An arginine on a surface loop of haloacetate dehalogenase H-1 from Sulfitobacter stood out at the binding site, in a patch shared with other arginines, prolines and small hydrophobic side chains. A 77-residue minibinder was varied against this surface. All structures were generated by a model, and all binding effects were predicted from them rather than measured.

Target sequence: MPDLTLDDLSLHYEIEGDGPPLVLLAGMLSDNAAWTPLIPLLRDRFTLIRPDNRTTGRTTPVNAPATMNDMVQDVVALMDHLGHPRFHVAGHSMGGLMTLEVAGLFPDRVASATVMASGRVRSPRTTAVFEALLAIRRMPGGEEAWLRALYPWIFRPEFFAQPGSVEAALEAAQAYPYAQTADAMAHQLDAFKAFRPQARLSDIACPTLILYAAQDVLVPPALARPGFEGIADLREATVEDAGHSIVWDAPQSVVSHLDDFLSAHPFS

Starting binder: SKLREKDLEEAEKAFDDFQDYLIDNLKEDVEVYREARKLYNAAEKAATEGKNDKEAEEAAQKLYDFMDKFIEEEKKK

Backbone model:
């Protein structure tokens, strides 16, 4: 059953693979499909659990109340439903913020935390980017234009040097049957803007990996790094050949770092 | 202690308010945030691991002094 019924929500999730549970939390504008490049690289060693956050994918209704805390509670409820009292959590961007919230509010549940291309330091520029993208999307003809405006913020420079890359990404986005609507995007953005961490960094008891993308212009490593100071068992690494969409820009490097980290923190 | 827990709650609120101040005033200065975070972390440590209430109060006061000084200097611009 790929859906879990909660009081006000039908939470969609994908589950694949064998081994210790690893929940993968997507960021803004993304759902379970954001993890696609990693699935064939990880499913033989982990049970991969990929929820669609409120406002995304097949999680319904798209207008359900949505705060970041609601999304964090959804993750825990999902892992309870699946019978996983302990699990690894990895998150990208907004999903990285969710990861730290799960790890800090439910420390007995989290065996390790991995935070990818994310930052706890609130940035007016980041908010301005998403607001501009939403404004573009809502204009006549905006459903393609907003993606073209998004891609330079999230993909590494080399992506644009490859012939046909932008067109292929647009075609894939346009063909995706579960795409977030503009109204759902606005709802998600409101949740992101209102978010104030409830977890203290000092409450995070598990080993924690921060994985930076060296070419990330949306959440630059230099901006992000101070926001993680205070996590007791912290390690940091950088993927040199990736922008904000670290999983898509450099899936092999992401898996290499993740494998090294998770292998050092076995789970029973 | 309850006094140290109250001091920590106040420091946490003040640090959150400072982040809102930086956003509202379009300050994306990583080093200002880093210093405030460092002082908050020291205040948290003093409140949870410190030997007495005075250490916790002093650590929190360093944070408040830093943030107040920054805001005061920004008002002069």
């Amino acid at each position: 059953m790929p859906d879990l019924t909660l009081d006000d929500l039908s939470l969609h999730y994908e589950i694949e693979g064998d081994g210790p549970p690893l929940v993968l939390l997507a960021g803004m504008l993304s759902d379970n499909a954001a993890w696609t490049p990693l699935i064939p690289l990880l499913r033989d060693r982990f049970t991969l659990i990929r929820p669609d956050n409120r406002t995304t994918g097949r999680t319904t209704p798209v207008n359900a109340p949505a705060t970041m805390n609601d999304m964090v509670q959804d993750v825990v409820a999902l892992m309870d439903h699946l019978g996983h009292p302990r699990f690894h959590v990895a998150g990208h961007s907004m999903g990285g913020l969710m990861t730290l919230e799960v790890a800090g509010l439910f420390p007995d549940r989290v065996a390790s935390a991995t935070v990818m291309a994310s930052g706890r330091v609130r940035s007016p520029r980041t908010t301005a980017v998403f607001e501009a993208l939403l404004a573009i999307r809502r204009m006549p003809g905006g459903e393609e234009a907003w993606l073209r405006a998004l891609y330079p913020w999230i993909f590494r420079p080399e992506f644009f040097a490859q012939p046909g890359s932008v067109e292929a990404a647009l075609e894939a986005a346009q063909a995706y049957p579960y795409a977030q609507t503009a109204d759902a995007m606005a709802h998600q953005l409101d949740a992101f803007k209102a978010f104030r961490p409830q977890a203290r960094l000092s409450d995070i008891a598990c080993p924690t990996l921060i994985l930076y993308a060296a070419q990330d212009v949306l959440v630059p490593p230099a901006l992000a790094r101070p926001g993680f100071e205070g996590i007791a068992d912290l390690r940091e690494a950088t993927v040199e050949d990736a922008g904000h969409s670290i999983v898509w820009d450099a899936p092999q490097s992401v898996v290499s770092h993740l494998d090294d980290f998770l292998s050092a923190h076995p789970f029973s | 202690s309850k006094l140290r827990e109250k001091d920590l709650e106040e420091a946490e609120k003040a640090f959150d308010d400072f982040q809102d101040y930086l956003i509202d005033n379009l300050k994306e200065d990583v080093e200002v945030y880093r210093e405030a975070r460092k002082l908050y972390n020291a205040a948290e440590k003093a409140a949870t691991e410190g030997k007495n209430d005075k250490e916790a109060e002093e650590a929190a006061q360093k944070l408040y002094d830093f943030m107040d000084k920054f805001i005061e200097e920004e008002k002069k611009k």

Residues numbered above 77 belonged to the target, and all others named here to the binder. On the binder's first helix, Leu8 and Glu12 met Arg200, Asp20 paired with Arg196, and Ile23 lay against Arg122. Glu28 reached Ser123 and Arg125 from the following loop. The second helix set Val30 and Tyr33 around Pro226, and Glu44 against Ser202. This design was the first incumbent, the best so far and the parent of each mutant until displaced.

When Y33N was introduced, the model predicted looser binding. Tyr33 had covered Val121, Pro226 and Gly227 of the target, and the mutant could not be placed reliably. A short polar amide was probably a poor substitute for a ring on that nonpolar patch.

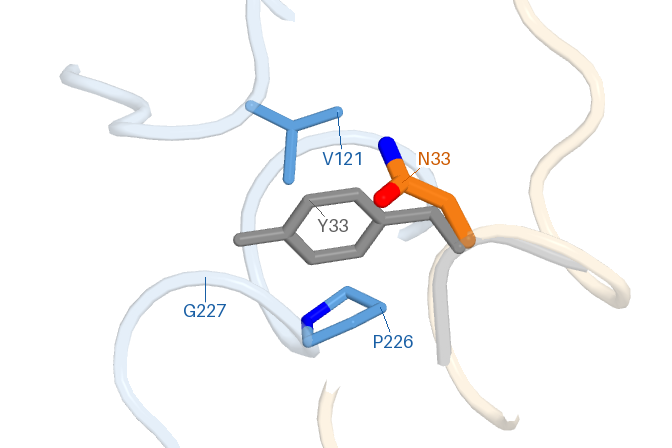
Y33N laid onto the earlier pose, with the old side chain gray, the new one orange, and target Val121, Pro226 and Gly227 blue. Throughout, dashed lines are the polar contacts of just the one model drawn; the text goes by what most predictions agree on, which may be fewer bonds.

For I23H+T48K, predicted binding to the target was far higher, and both changes were carried forward. His23 kept the isoleucine's contact with Arg122, extended it to Ser123, Pro124 and Thr127, and hydrogen-bonded to Thr127. On the second helix, Thr48 had lacked a steady partner, whereas Lys48 hydrogen-bonded to Ser202, despite lying near the like charge of Arg200. Either new polar contact could have helped, but their effects were not separated.

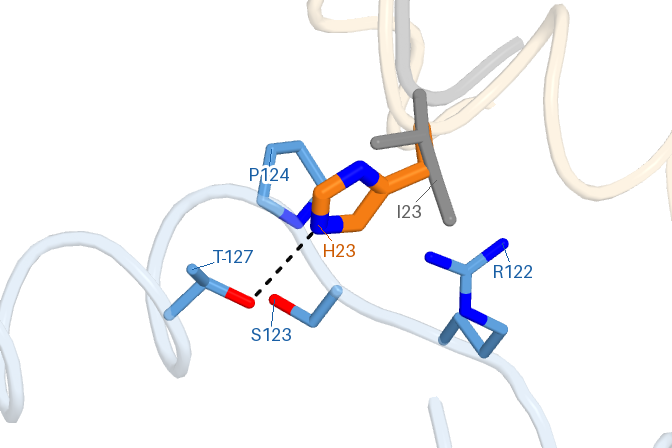
I23H with target Arg122, Ser123, Pro124 and Thr127.

By the model's reckoning, the R34K mutant was about as good a binder as the incumbent, and it was not kept. Both side chains rested on Pro226, suggesting that either long basic residue served. A salt bridge appeared between binder Glu5 and Arg200 without evident benefit.

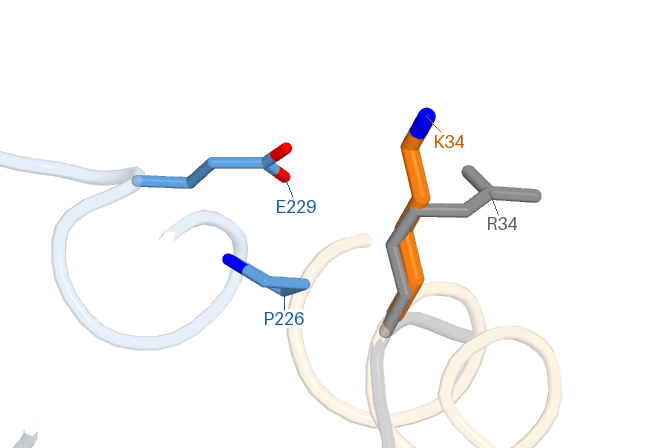
R34K with target Pro226 and Glu229.

The E28R+N41L form was predicted to grip the target far less tightly, and yielded no dependable pose. Glu28 had touched Pro124 and hydrogen-bonded to Ser123 and the Arg125 backbone, while Asn41 had bonded to the Glu229 backbone. Arginine presumably brought positive charge toward Arg125, and a leucine side chain cannot hydrogen-bond, so either change could have hurt.

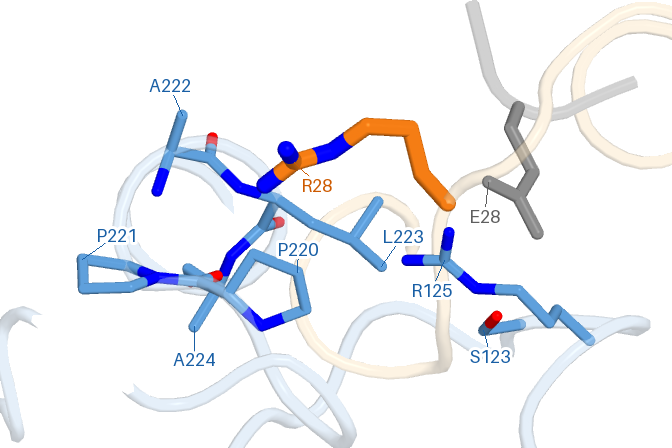
E28R laid onto the earlier pose, with target residues including Ser123, Arg125 and Leu223.

Introducing L26P gave far looser predicted binding. Leu26, in the binder's loop, had leaned on Pro124, and the mutant found no convincing placement. Proline restricts the backbone and lacks an amide hydrogen, so it may have distorted the turn that presented Glu28.

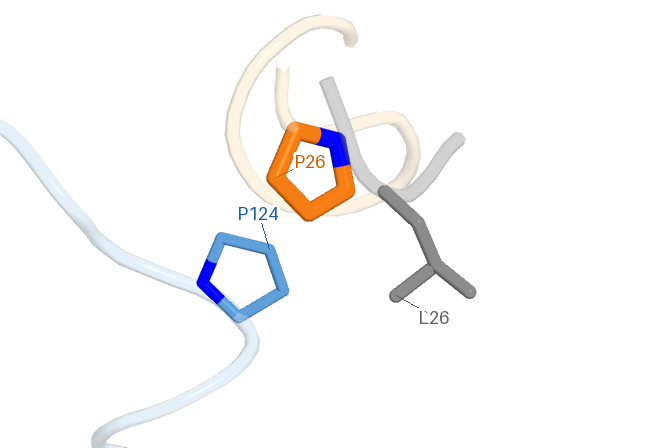
L26P laid onto the earlier pose beside target Pro124.

For L26V+E28W, computed binding was far lower, and the arrangement of the complex was uncertain. Valine shortened the side chain that had reached Pro124, while tryptophan replaced the carboxylate at Ser123 and Arg125 with a bulky ring. Loss of those polar contacts was a plausible cause, though neither change was tested alone.

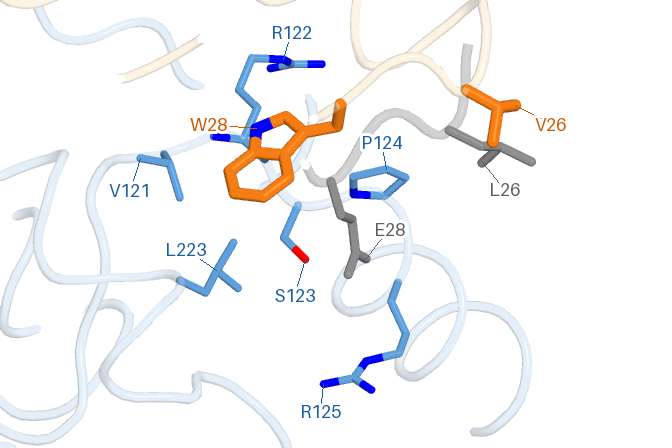
L26V+E28W with target Val121 through Arg125 and Leu223.

The model judged V30R a far weaker binder than the incumbent and could not settle its pose. Val30 had sat against Leu223 and Pro226, a nonpolar surface that probably offered a long charged side chain neither room nor a partner.

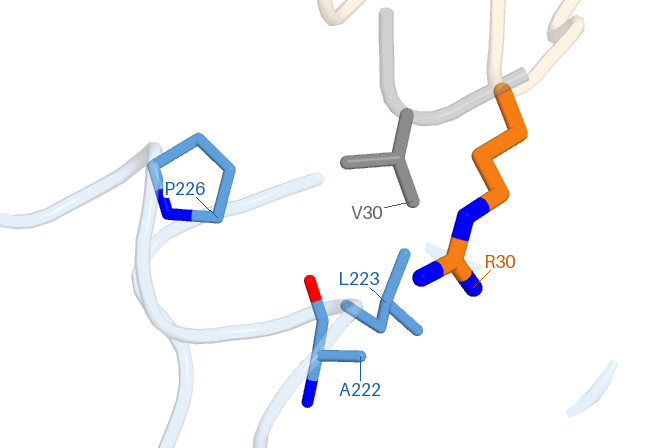
V30R with target Ala222, Leu223 and Pro226.

The D20N form was expected to hold the target less tightly. In the incumbent, Asp20 formed salt bridges with Arg122 and Arg196, whereas Asn20 made only a hydrogen bond to Arg122. Since the two side chains are nearly the same size, the loss pointed to charge.

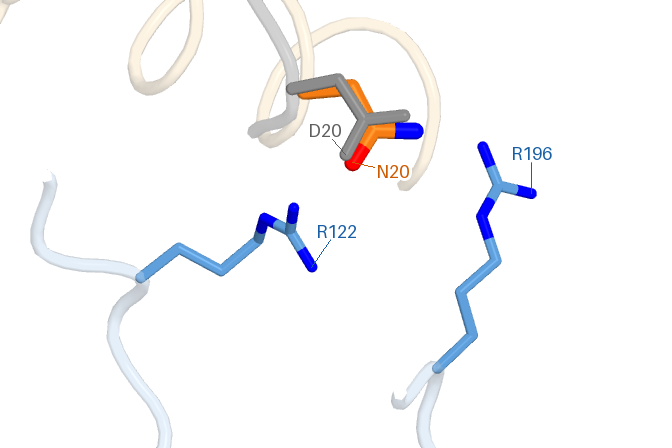
D20N with target Arg122 and Arg196.

With V30I+Y33H introduced, modelled binding was far looser, and no trustworthy pose emerged. Isoleucine added bulk beside Leu223 and Pro226, and histidine offered a smaller, more polar ring to Val121, Pro226 and Gly227. The result echoed Y33N, although crowding at position 30 could also have contributed.

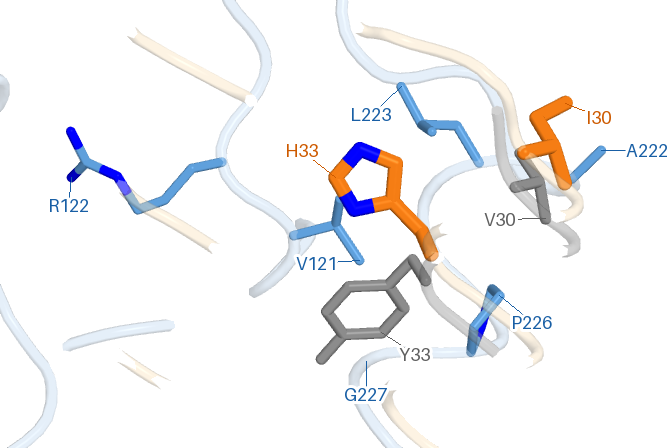
V30I+Y33H with target residues including Val121, Leu223, Pro226 and Gly227.

For E28Q, predicted binding was lower. Gln28 kept the Ser123 hydrogen bond and the Pro124 contact and also touched Leu223, but lost the bond to the Arg125 backbone. This stretch of the target apparently preferred a carboxylate to a neutral amide of similar shape.

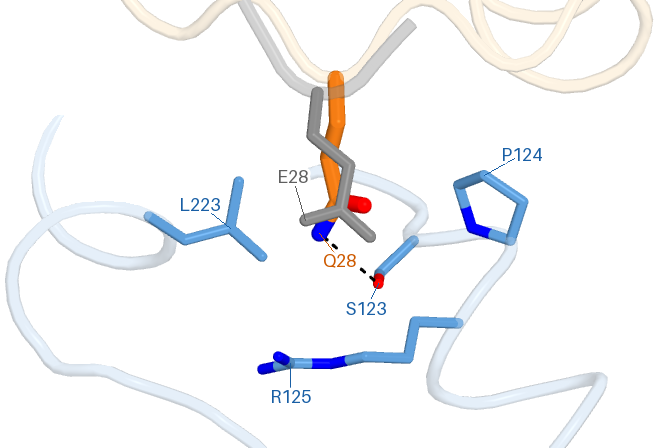
E28Q with target Ser123, Pro124, Arg125 and Leu223.

By the model's estimate, Y40L bound about as well as the incumbent, which stayed in place. Tyr40 on the second helix had only grazed Arg200, and Leu40 made no lasting contact, consistent with a peripheral position. Elsewhere, Glu5 paired with Arg200 and Arg37 touched Leu201, to no clear effect.

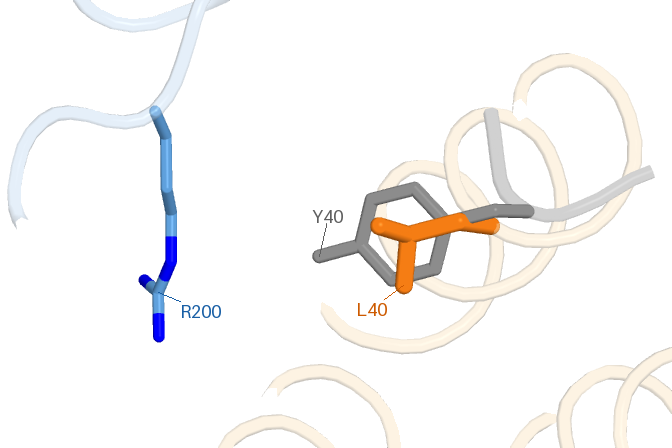
Y40L with target Arg200.

The R37F form was predicted to grip more tightly and became the incumbent. Arg37 on the second helix had faced the like charge of Arg120, whereas Phe37 nestled against Arg120, Val121, Pro226 and Gly227. Trading repulsion for nonpolar packing probably explained the gain. The rest of the interface also shifted: Glu5 paired with Arg200, and Asp16 gained a salt bridge and a backbone hydrogen bond with Arg122. Glu28 lost contact with Pro124, as did Val30 and Tyr33 with Pro226.

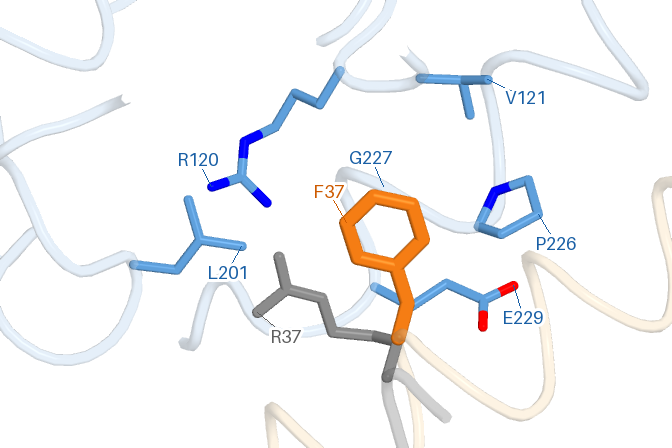
R37F with target residues including Arg120, Val121, Pro226 and Gly227.

When H23Y was introduced, computed binding loosened. Tyr23 still hydrogen-bonded to Thr127 and lay on Arg122 and Pro124, but packed against Ser123 in place of Thr127, and binder Asn41 lost contact with Gly230. The larger ring may have fitted less well, although such similar contacts did not clearly explain the drop.

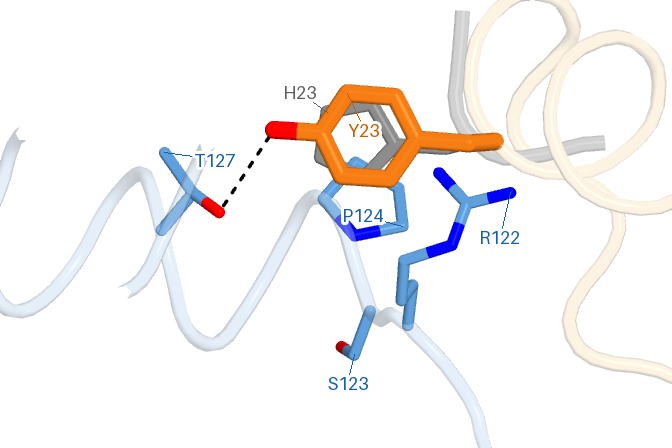
H23Y with target Arg122, Ser123, Pro124 and Thr127.

For Q19A+F37I, modelled binding was far lower, with no well-defined complex. Alanine trimmed away a first-helix side chain that had rested on Arg122, and branched isoleucine replaced the flat ring between Arg120 and Pro226. Lost packing at either site could have been responsible.

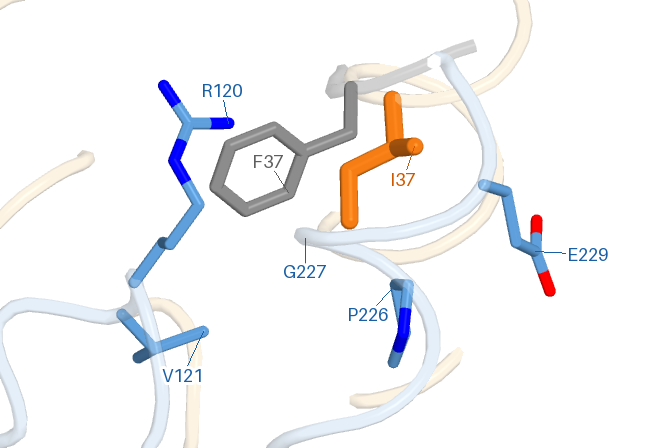
F37I laid onto the earlier pose, with target Arg120, Val121, Pro226, Gly227 and Glu229.

The model rated E44R a far weaker binder than the incumbent and left its placement unresolved. Glu44 had lain against Arg200 and hydrogen-bonded to both the side chain and backbone of Ser202. Arginine could not accept such bonds and was probably repelled by Arg200.

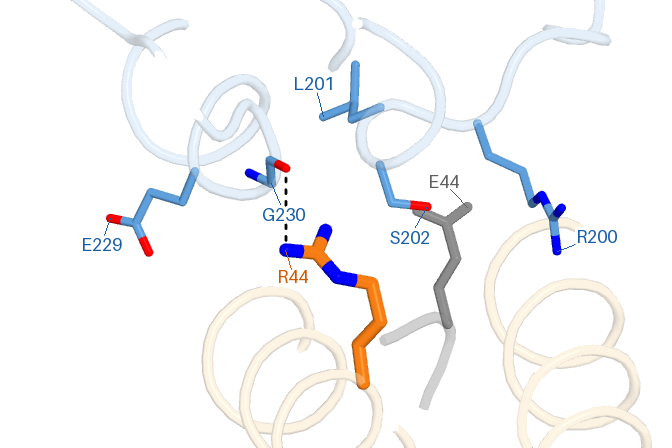
E44R with target residues including Arg200, Leu201 and Ser202.

The K27I form was computed to hold the target more tightly, and the change was kept. Both lysine and isoleucine merely brushed Pro124 from the binder's loop, and neighboring Leu26 lost its contact with that proline. The contacts did not explain the gain, though an effect on loop shape was possible.

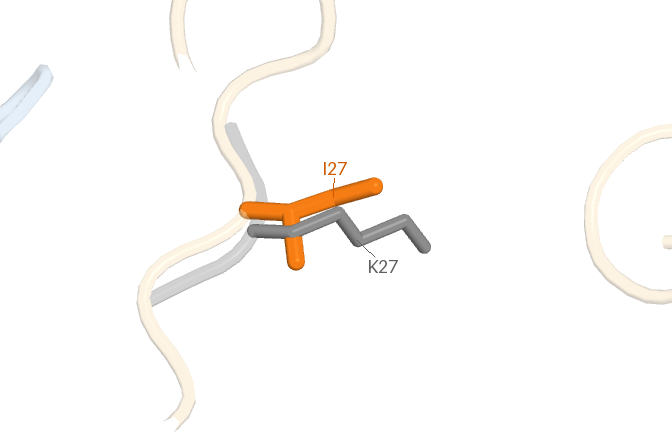
K27I, with no target residue close enough to be drawn.

Introducing Y33E+F37K gave far looser predicted binding and no credible pose. In the incumbent, Tyr33 covered Val121 and Leu223, and Phe37 covered Arg120, Pro226 and Gly227. Two charged side chains were probably ill suited to this largely nonpolar surface, and lysine may have restored the repulsion with Arg120.

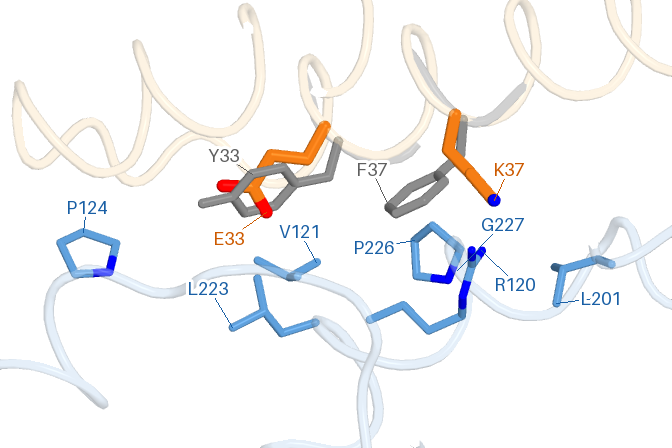
Y33E+F37K laid onto the earlier pose, with target residues including Arg120, Val121, Leu223 and Pro226.

The best design carried I23H+K27I+R37F+T48K. It was predicted to bind far better than the start, with a confidently modelled interface.

Final binder: SKLREKDLEEAEKAFDDFQDYLHDNLIEDVEVYREAFKLYNAAEKAAKEGKNDKEAEEAAQKLYDFMDKFIEEEKKK

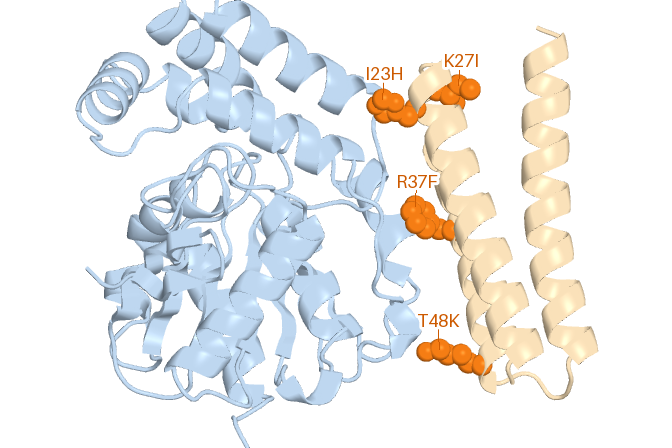
The final complex, with the target pale blue, the binder pale orange, and the side chains changed from the start as orange spheres.

The predictions favored a nonpolar center on the binder's second helix: compact Val30 against Ala222 and Leu223, and aromatic Tyr33 and Phe37 across Arg120, Val121, Leu223, Pro226 and Gly227. Around it they favored acids facing the target's arginines, with Asp20 at Arg122 and Arg196, Glu28 at Ser123 and Arg125, and Glu44 at Arg200 and Ser202. Glu5 and Glu12 also paired with Arg200 but were never varied. His23, bonded to Thr127, and Lys48, which ended up engaging Ser202 and Asp203, were favored as a pair. Isoleucine outperformed lysine at position 27, while positions 34 and 40 tolerated the one substitution tried at each. The predictions argued against charged or small polar residues in the center, neutralized or reversed acids, tyrosine at position 23, and proline at position 26 of the loop.